# Mutations in a minibinder designed against bacterial DNA polymerase beta

## The starting design

The starting design was a helical minibinder of 65 residues, modelled against a bacterial protein annotated as DNA polymerase beta, possibly a single domain of it.

Target sequence: MVADSIGIKAKYDQEVPVYPDQKTLEEICRKVVETAHPLRIILFGSAARGEMHQDSDVDILVLIPEGTHRLHTAMDLHQAMLDVNAEVAVDFVVAWPSQLEKHGASPYLIYRDVLREGMELYNAAA

Starting binder sequence: MMTREEAHALLKTIVKEIARELGADPKEERELLAFIDRYPGDRFAKRSKAAKESFVKRLVRYLPR

Here is the predicted structure of the unmutated complex.
């Protein structure tokens, strides 16, 4: 298994990841897709920048069709996440395409972060 | 240290205050309050105070004016 020492490697692993691992991100995306049927799912914020800390939330923008009820969608997503065994808190931002376009450079810095540094996790048109 | 019931009460107070300031639709306010009641309090207990407040503040921003 390990060429060196299991204890040393295990300690390094314990200190390193504040990122959700790929398996956790995949489970989150699967849950979001089946719950909200989004146009896109975009990881942003500290997780997308590689700057997550132990207390950081995973920030996920969920783009839904124009006119879809954003509050109901956000509540459904948080309810659905109760079934996901995630070690990190997920913070959803539910938006329409028009909001992302309108606020991409505006005082709503969250949309600017999405457009500049977001990592697309899912796209229904792909 | 905050109990589950204290966390729910705090979150509901924040919802009511912001909804009043925004002139939110009473039906949607009631739906958000009911959602908070059924969200497991132990999930809130694990989150920092700031994260609990951010959770509610993001949800209330969806309330229509």
């Amino acid at each position: 298994m390990v060429a060196d020492s299991i204890g040393i490697k295990a300690k390094y692993d314990q200190e390193v990841p504040v990122y959700p691992d790929q398996k956790t991100l995949e489970e989150i995306c699967r849950k979001v897709v089946e719950t909200a049927h989004p146009l896109r799912i975009i990881l942003f914020g500290s997780a997308a920048r590689g700057e997550m800390h132990q207390d950081s939330d995973v920030d996920i923008l969920v783009l839904i069709p124009e006119g879809t009820h954003r509050l109901h969608t956000a509540m459904d997503l948080h309810q659905a996440m109760l079934d996901v065994n995630a070690e990190v808190a997920v913070d959803f931002v539910v938006a329409w395409p028009s909001q992302l376009e309108k606020h991409g450079a505006s005082p709503y810095l969250i949309y600017r972060d999405v457009l500049r540094e977001g990592m697309e996790l899912y796209n229904a048109a792909a | 240290m905050m109990t589950r019931e204290e966390a729910h009460a705090l979150l509901k107070t924040i919802v009511k205050e912001i909804a009043r300031e925004l002139g939110a639709d009473p039906k949607e306010e009631r739906e958000l309050l009911a959602f908070i009641d059924r969200y497991p309090g132990d999930r809130f207990a694990k989150r920092s105070k700031a994260a609990k407040e951010s959770f509610v503040k993001r949800l209330v921003r969806y309330l229509p004016r």

The binder lay along a helical stretch of the target. Binder F35 rested on target M75 and H78, F55 on H78, and Y39, P40 and R43 gathered around target L82. Binder Y62 covered target R70, L71, A74 and V94. Among the polar contacts, binder E28 and E31 hydrogen-bonded to target H69 and H72, while R47 formed a salt bridge with target D57, and R58 with target D59 and D91.

All structures and binding outcomes described here were predicted by computation, and none was measured. Each mutant was made from, and compared with, the best design up to that point, called the parent.

## Binder helix 4

The first mutant combined F55S and R61K in binder helix 4. F55 had packed against target H78, and R61 had no lasting contact. With both in place, the target was predicted to be engaged less well than by the parent, which was kept. The mutant had no reliable pose. Losing an aromatic ring against H78 was a plausible cause, but the two mutations were not separated.

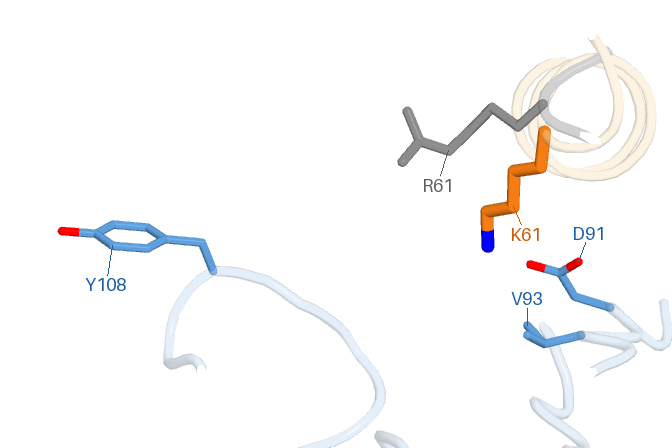
R61K near target D91, V93 and Y108, with the old side chain in gray, the new one in orange and target residues in blue. Dashes in these pictures mark polar contacts in a single prediction; only those that persist from model to model count as bonds in the text.

S54K and Y62A were introduced together. Binder S54 had made no steady contact, whereas Y62 had packed on target R70, L71, A74 and V94 and hydrogen-bonded to the V94 backbone. The complex was predicted to form more readily, and this mutant became the parent. K54 formed salt bridges with target D57, D59 and D91 and also lay against D91. A62 still touched R70 and L71, and its backbone hydrogen-bonded to that of L71. Binder R58 gained packing on target V93, and the backbones of R61 and L63 bonded to target R70. Lysine probably suited the acidic cluster, and alanine may have let the helix end approach more closely, but neither could be credited alone.

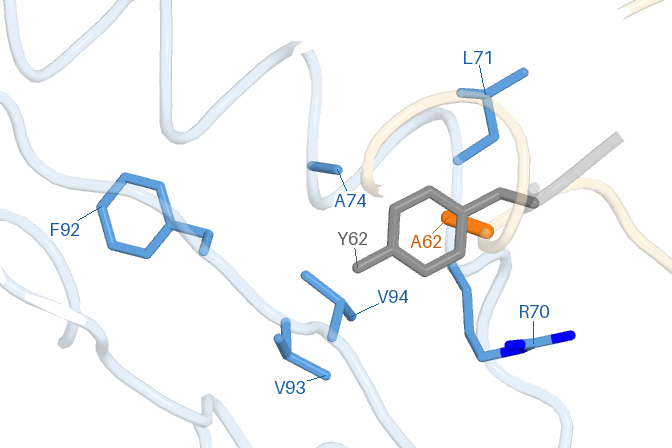
Y62A with target R70, L71, A74 and F92 to V94.

## Binder helix 2 and its surroundings

R38F replaced a helix 2 arginine that had no persistent contact with the target. The computed verdict was a large loss, and the parent stood. No dependable pose emerged, and the contacts did not explain the result.

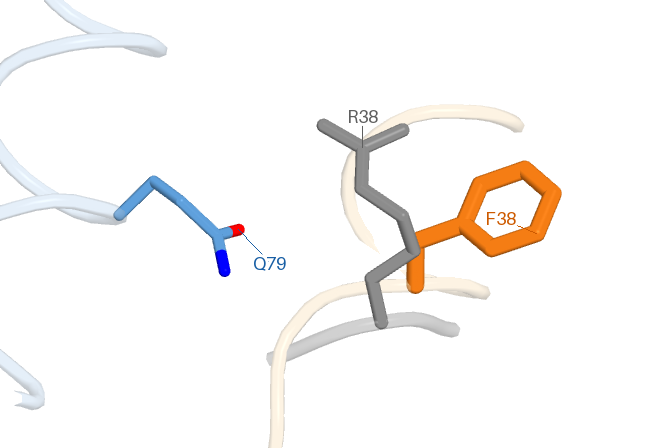
R38F beside target Q79.

L32T altered a helix 2 leucine that had packed on target L71 and M75. The mutant was predicted to bind far more loosely than the parent and was dropped. It could not be placed with confidence. Threonine is shorter, more polar and less favorable in a helix, so it may have weakened both the nonpolar contact and the helix presenting it.

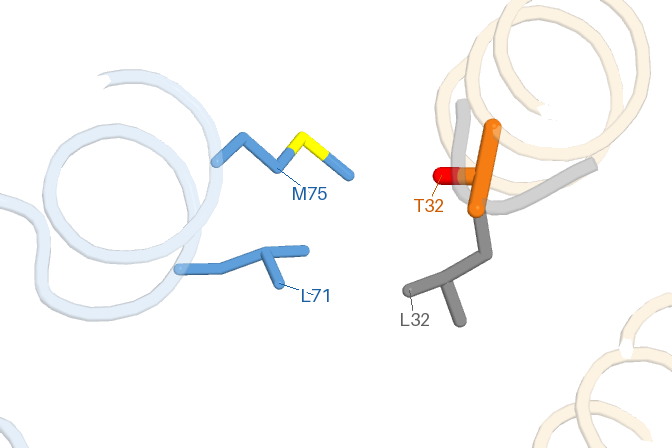
L32T laid onto the parent's pose, with target L71 and M75.

F35L in helix 2 was paired with R43W in helix 3. Binder F35 had rested on target M75, and R43 had packed on target L82 and hydrogen-bonded to its backbone. In the prediction, this mutant engaged the target far less well, and it was set aside. Its pose was uncertain. Leucine offers less surface than phenylalanine, and tryptophan lacks arginine's flexible reach, so either could have been responsible.

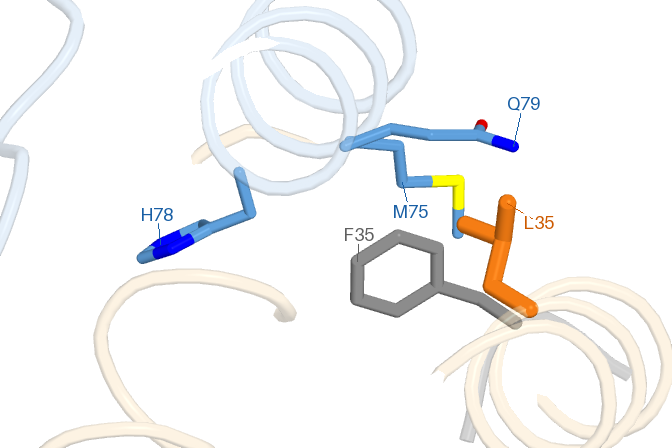
F35L laid onto the parent's pose, with target M75, H78 and Q79.

## The binder's ends and loops

M1G removed the side chain of the binder's first residue, which had no regular contact with the target. The complex was expected to form more readily, and the mutation was carried forward. G1 made no steady contact either, leaving the gain unexplained by the interface.

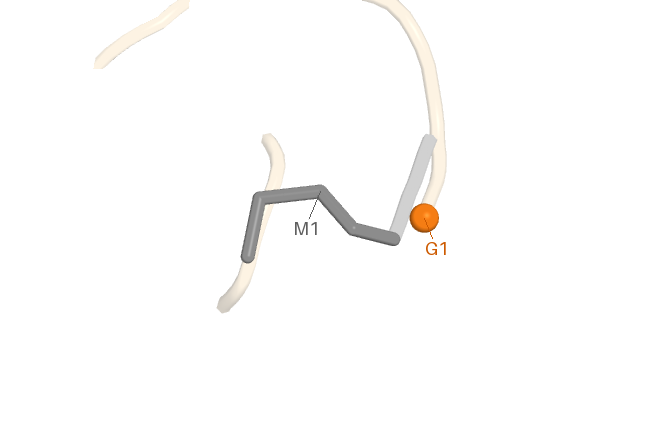
M1G, with no target residue close enough to be drawn.

P40Q and R47A changed two binder loop residues. P40 had packed on target L82, and R47 had formed a salt bridge with target D57. The predicted verdict was a loss, so neither was retained. Q40 only grazed target Q79 and L82, and A47 had no stable contact. Binder R43 left L82 for target D91 and the V90 backbone, and L32 gained packing on target M75, but Y39 lost target H78 and R61 lost its bond to target R70. The new contacts apparently did not make up for the old, though the share of each mutation was unknown.

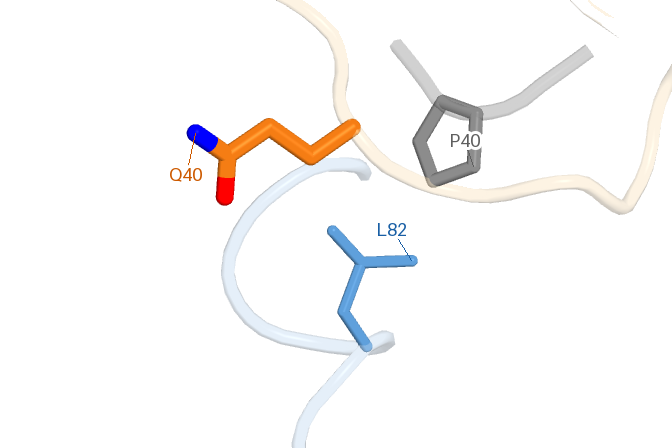
P40Q beside target L82.

L63M changed a loop residue near the binder's C-terminus, where leucine had packed on target L71 and made a backbone hydrogen bond to R70. The mutant was predicted to bind more tightly and became the parent. M63 kept the L71 contact without the hydrogen bond, and binder E28 gained a hydrogen bond to target H69. The flexible, still nonpolar methionine may have let this end settle more comfortably.

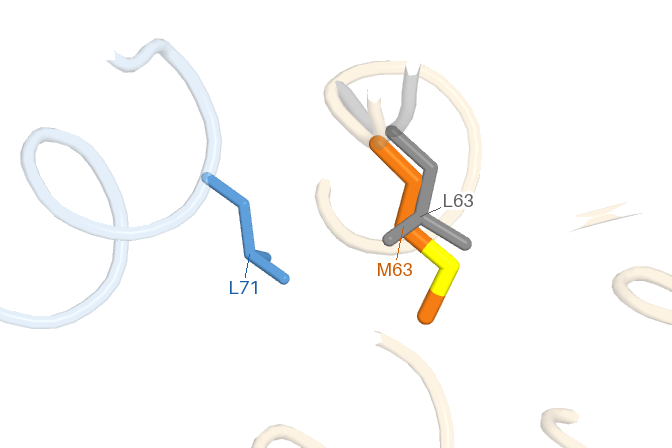
L63M beside target L71.

## Facing the target's aspartates

K54H replaced the helix 4 lysine, which in this parent formed salt bridges with target D57 and D59 and packed on D91. With histidine in place, predicted engagement was far poorer, and lysine was kept. H54 made only a hydrogen bond to D91, while binder L59 lost target L71 and R61 lost its backbone bond to target R70. Shorter and mostly uncharged at neutral pH, histidine probably could not serve several carboxylates at once.

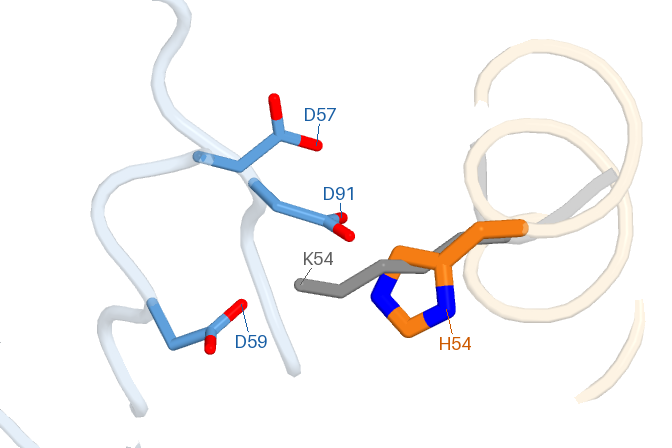
K54H with target D57, D59 and D91.

R47M was a single mutation of the binder loop arginine paired with target D57. The complex was predicted to form much less readily, and the parent was unchanged. M47 had no lasting contact, and binder F35 lost its packing on target H78. Methionine preserved much of the length but none of the charge, suggesting that the salt bridge mattered.

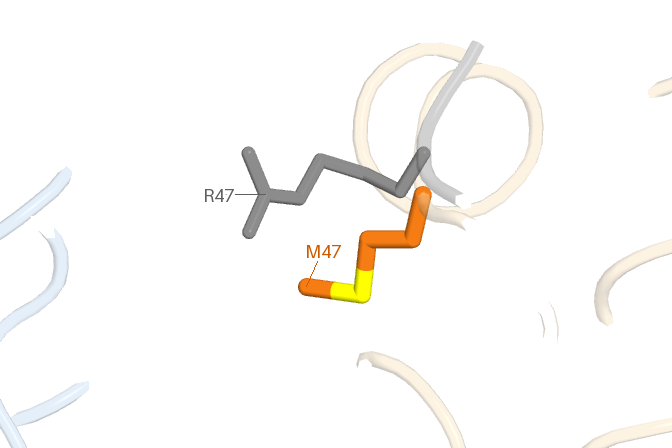
R47M with the old binder laid onto the new pose and no target residue close enough to be drawn.

R47K put another basic residue in place of the same partner of target D57. The computed verdict was a large loss, and arginine stayed. K47 only brushed target D57 and A89. Charge alone therefore seemed insufficient, perhaps because arginine reaches further and offers more hydrogen-bond donors to a carboxylate.

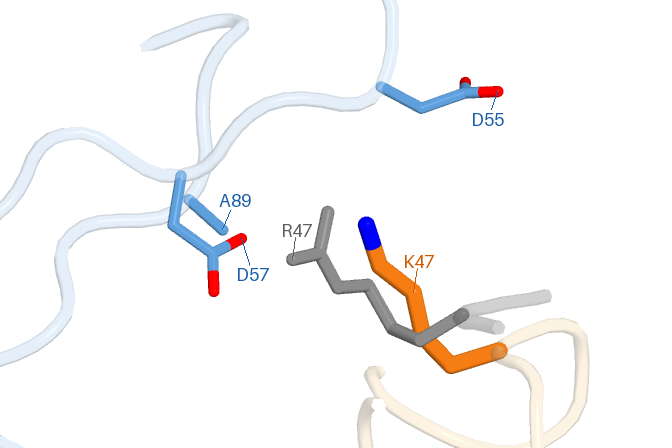
R47K with target D55, D57 and A89.

R47V substituted a short, branched residue for the arginine that bridged to target D57. Binding was predicted to be far looser than the parent's, and the mutant was discarded. No trustworthy pose was found. Valine has neither the reach nor the charge, consistent with the inference from the other replacements at this position.

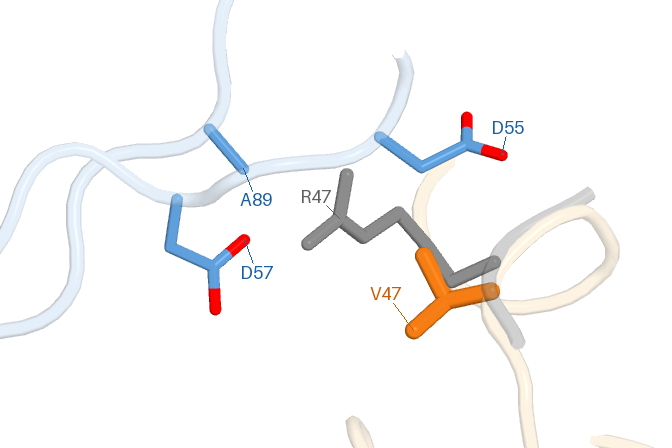
R47V laid onto the parent's pose, with target D55, D57 and A89.

## Along the target's helical face

R43S shortened the helix 3 arginine that had packed on target L82. The target was predicted to be engaged far less well, and the parent was retained. S43 hardly reached L82. The long aliphatic stem of arginine had probably supplied a nonpolar surface that serine could not.

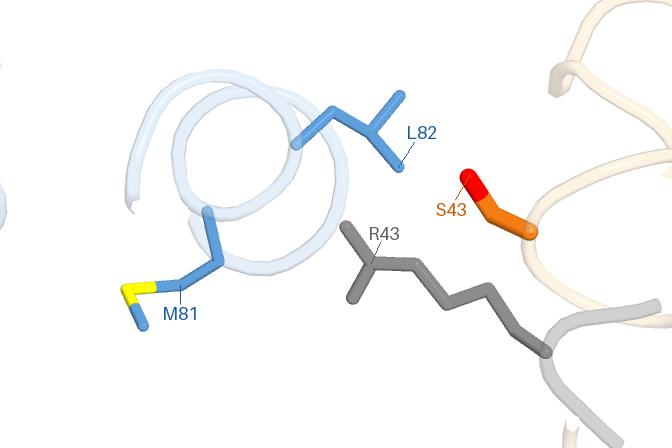
R43S with target M81 and L82.

L32Q changed the helix 2 leucine, which in this parent only lightly touched target L71 and M75. The complex was expected to form far less readily, so leucine remained. The mutant had no well-defined pose. Glutamine is well accepted in helices, so polarity was the likelier fault shared with threonine. Given its light target contact, L32 may also have supported the binder's own core.

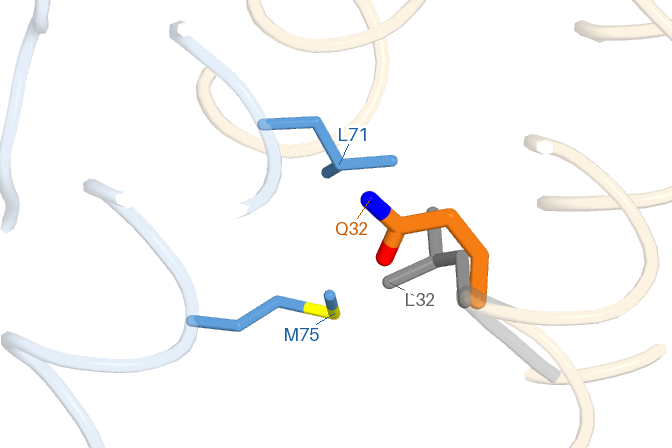
L32Q laid onto the parent's pose, with target L71 and M75.

L59F enlarged a helix 4 leucine that had packed on target L71 and A74. The predicted verdict was a loss, and the mutation was not adopted. F59 kept both contacts and added target M75 and H78. Binder L32 gained packing on M75, but F35 lost H78. The ring may have crowded its neighbors, so that wider contact did not mean a better fit.

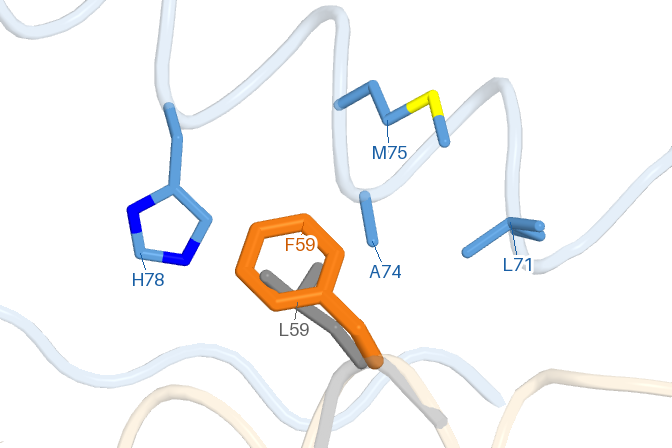
L59F with target L71, A74, M75 and H78.

R61E reversed the charge of a helix 4 residue whose backbone had hydrogen-bonded to target R70. The mutant was predicted to bind more tightly and replaced the parent. E61 kept the backbone bond, and binder R58 lost its salt bridge to target D59. No new contact explained the gain, although removing a positive charge near R70 may have eased repulsion.

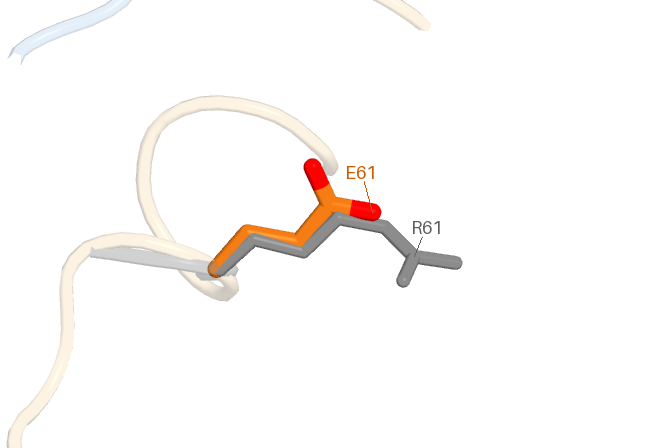
R61E, with no target residue close enough to be drawn.

## The resulting design

The best design carried M1G, S54K, R61E, Y62A and L63M. It was predicted to bind far better than the starting design, and its interface was modelled with confidence.

Final binder sequence: GMTREEAHALLKTIVKEIARELGADPKEERELLAFIDRYPGDRFAKRSKAAKEKFVKRLVEAMPR

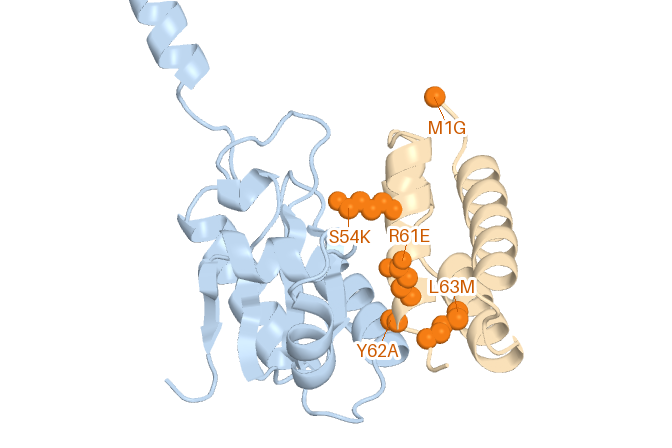
The whole final complex, with the target in pale blue, the binder in pale orange and the side chains that differ from the start as orange spheres.

## What this target wants

The predictions favored long, basic side chains facing the target's acidic patch: binder R47 at D57, and K54 among D57, D59 and D91. Binder R58 also paired with target D91 and packed on V93, but was never varied.

Along the target's helical face, they favored nonpolar packing of moderate bulk. Binder L32, L59 and M63 lay at or near target L71, F35 met M75, F55 met H78, and Y39, P40 and the stem of R43 enclosed L82. The preferences for F35, P40 and F55 rested only on double mutants. At the end of binder helix 4, the predictions favored E61 and, in company with K54, the small A62, with these residues bonding through their backbones to target R70 and L71. Binder E28 and E31, both untested, supplied hydrogen bonds to target H69 and H72.

In the binder, the predictions argued against replacing R47, even with lysine, and against histidine at 54, polar residues at 32, serine at 43 and phenylalanine at 38 or 59.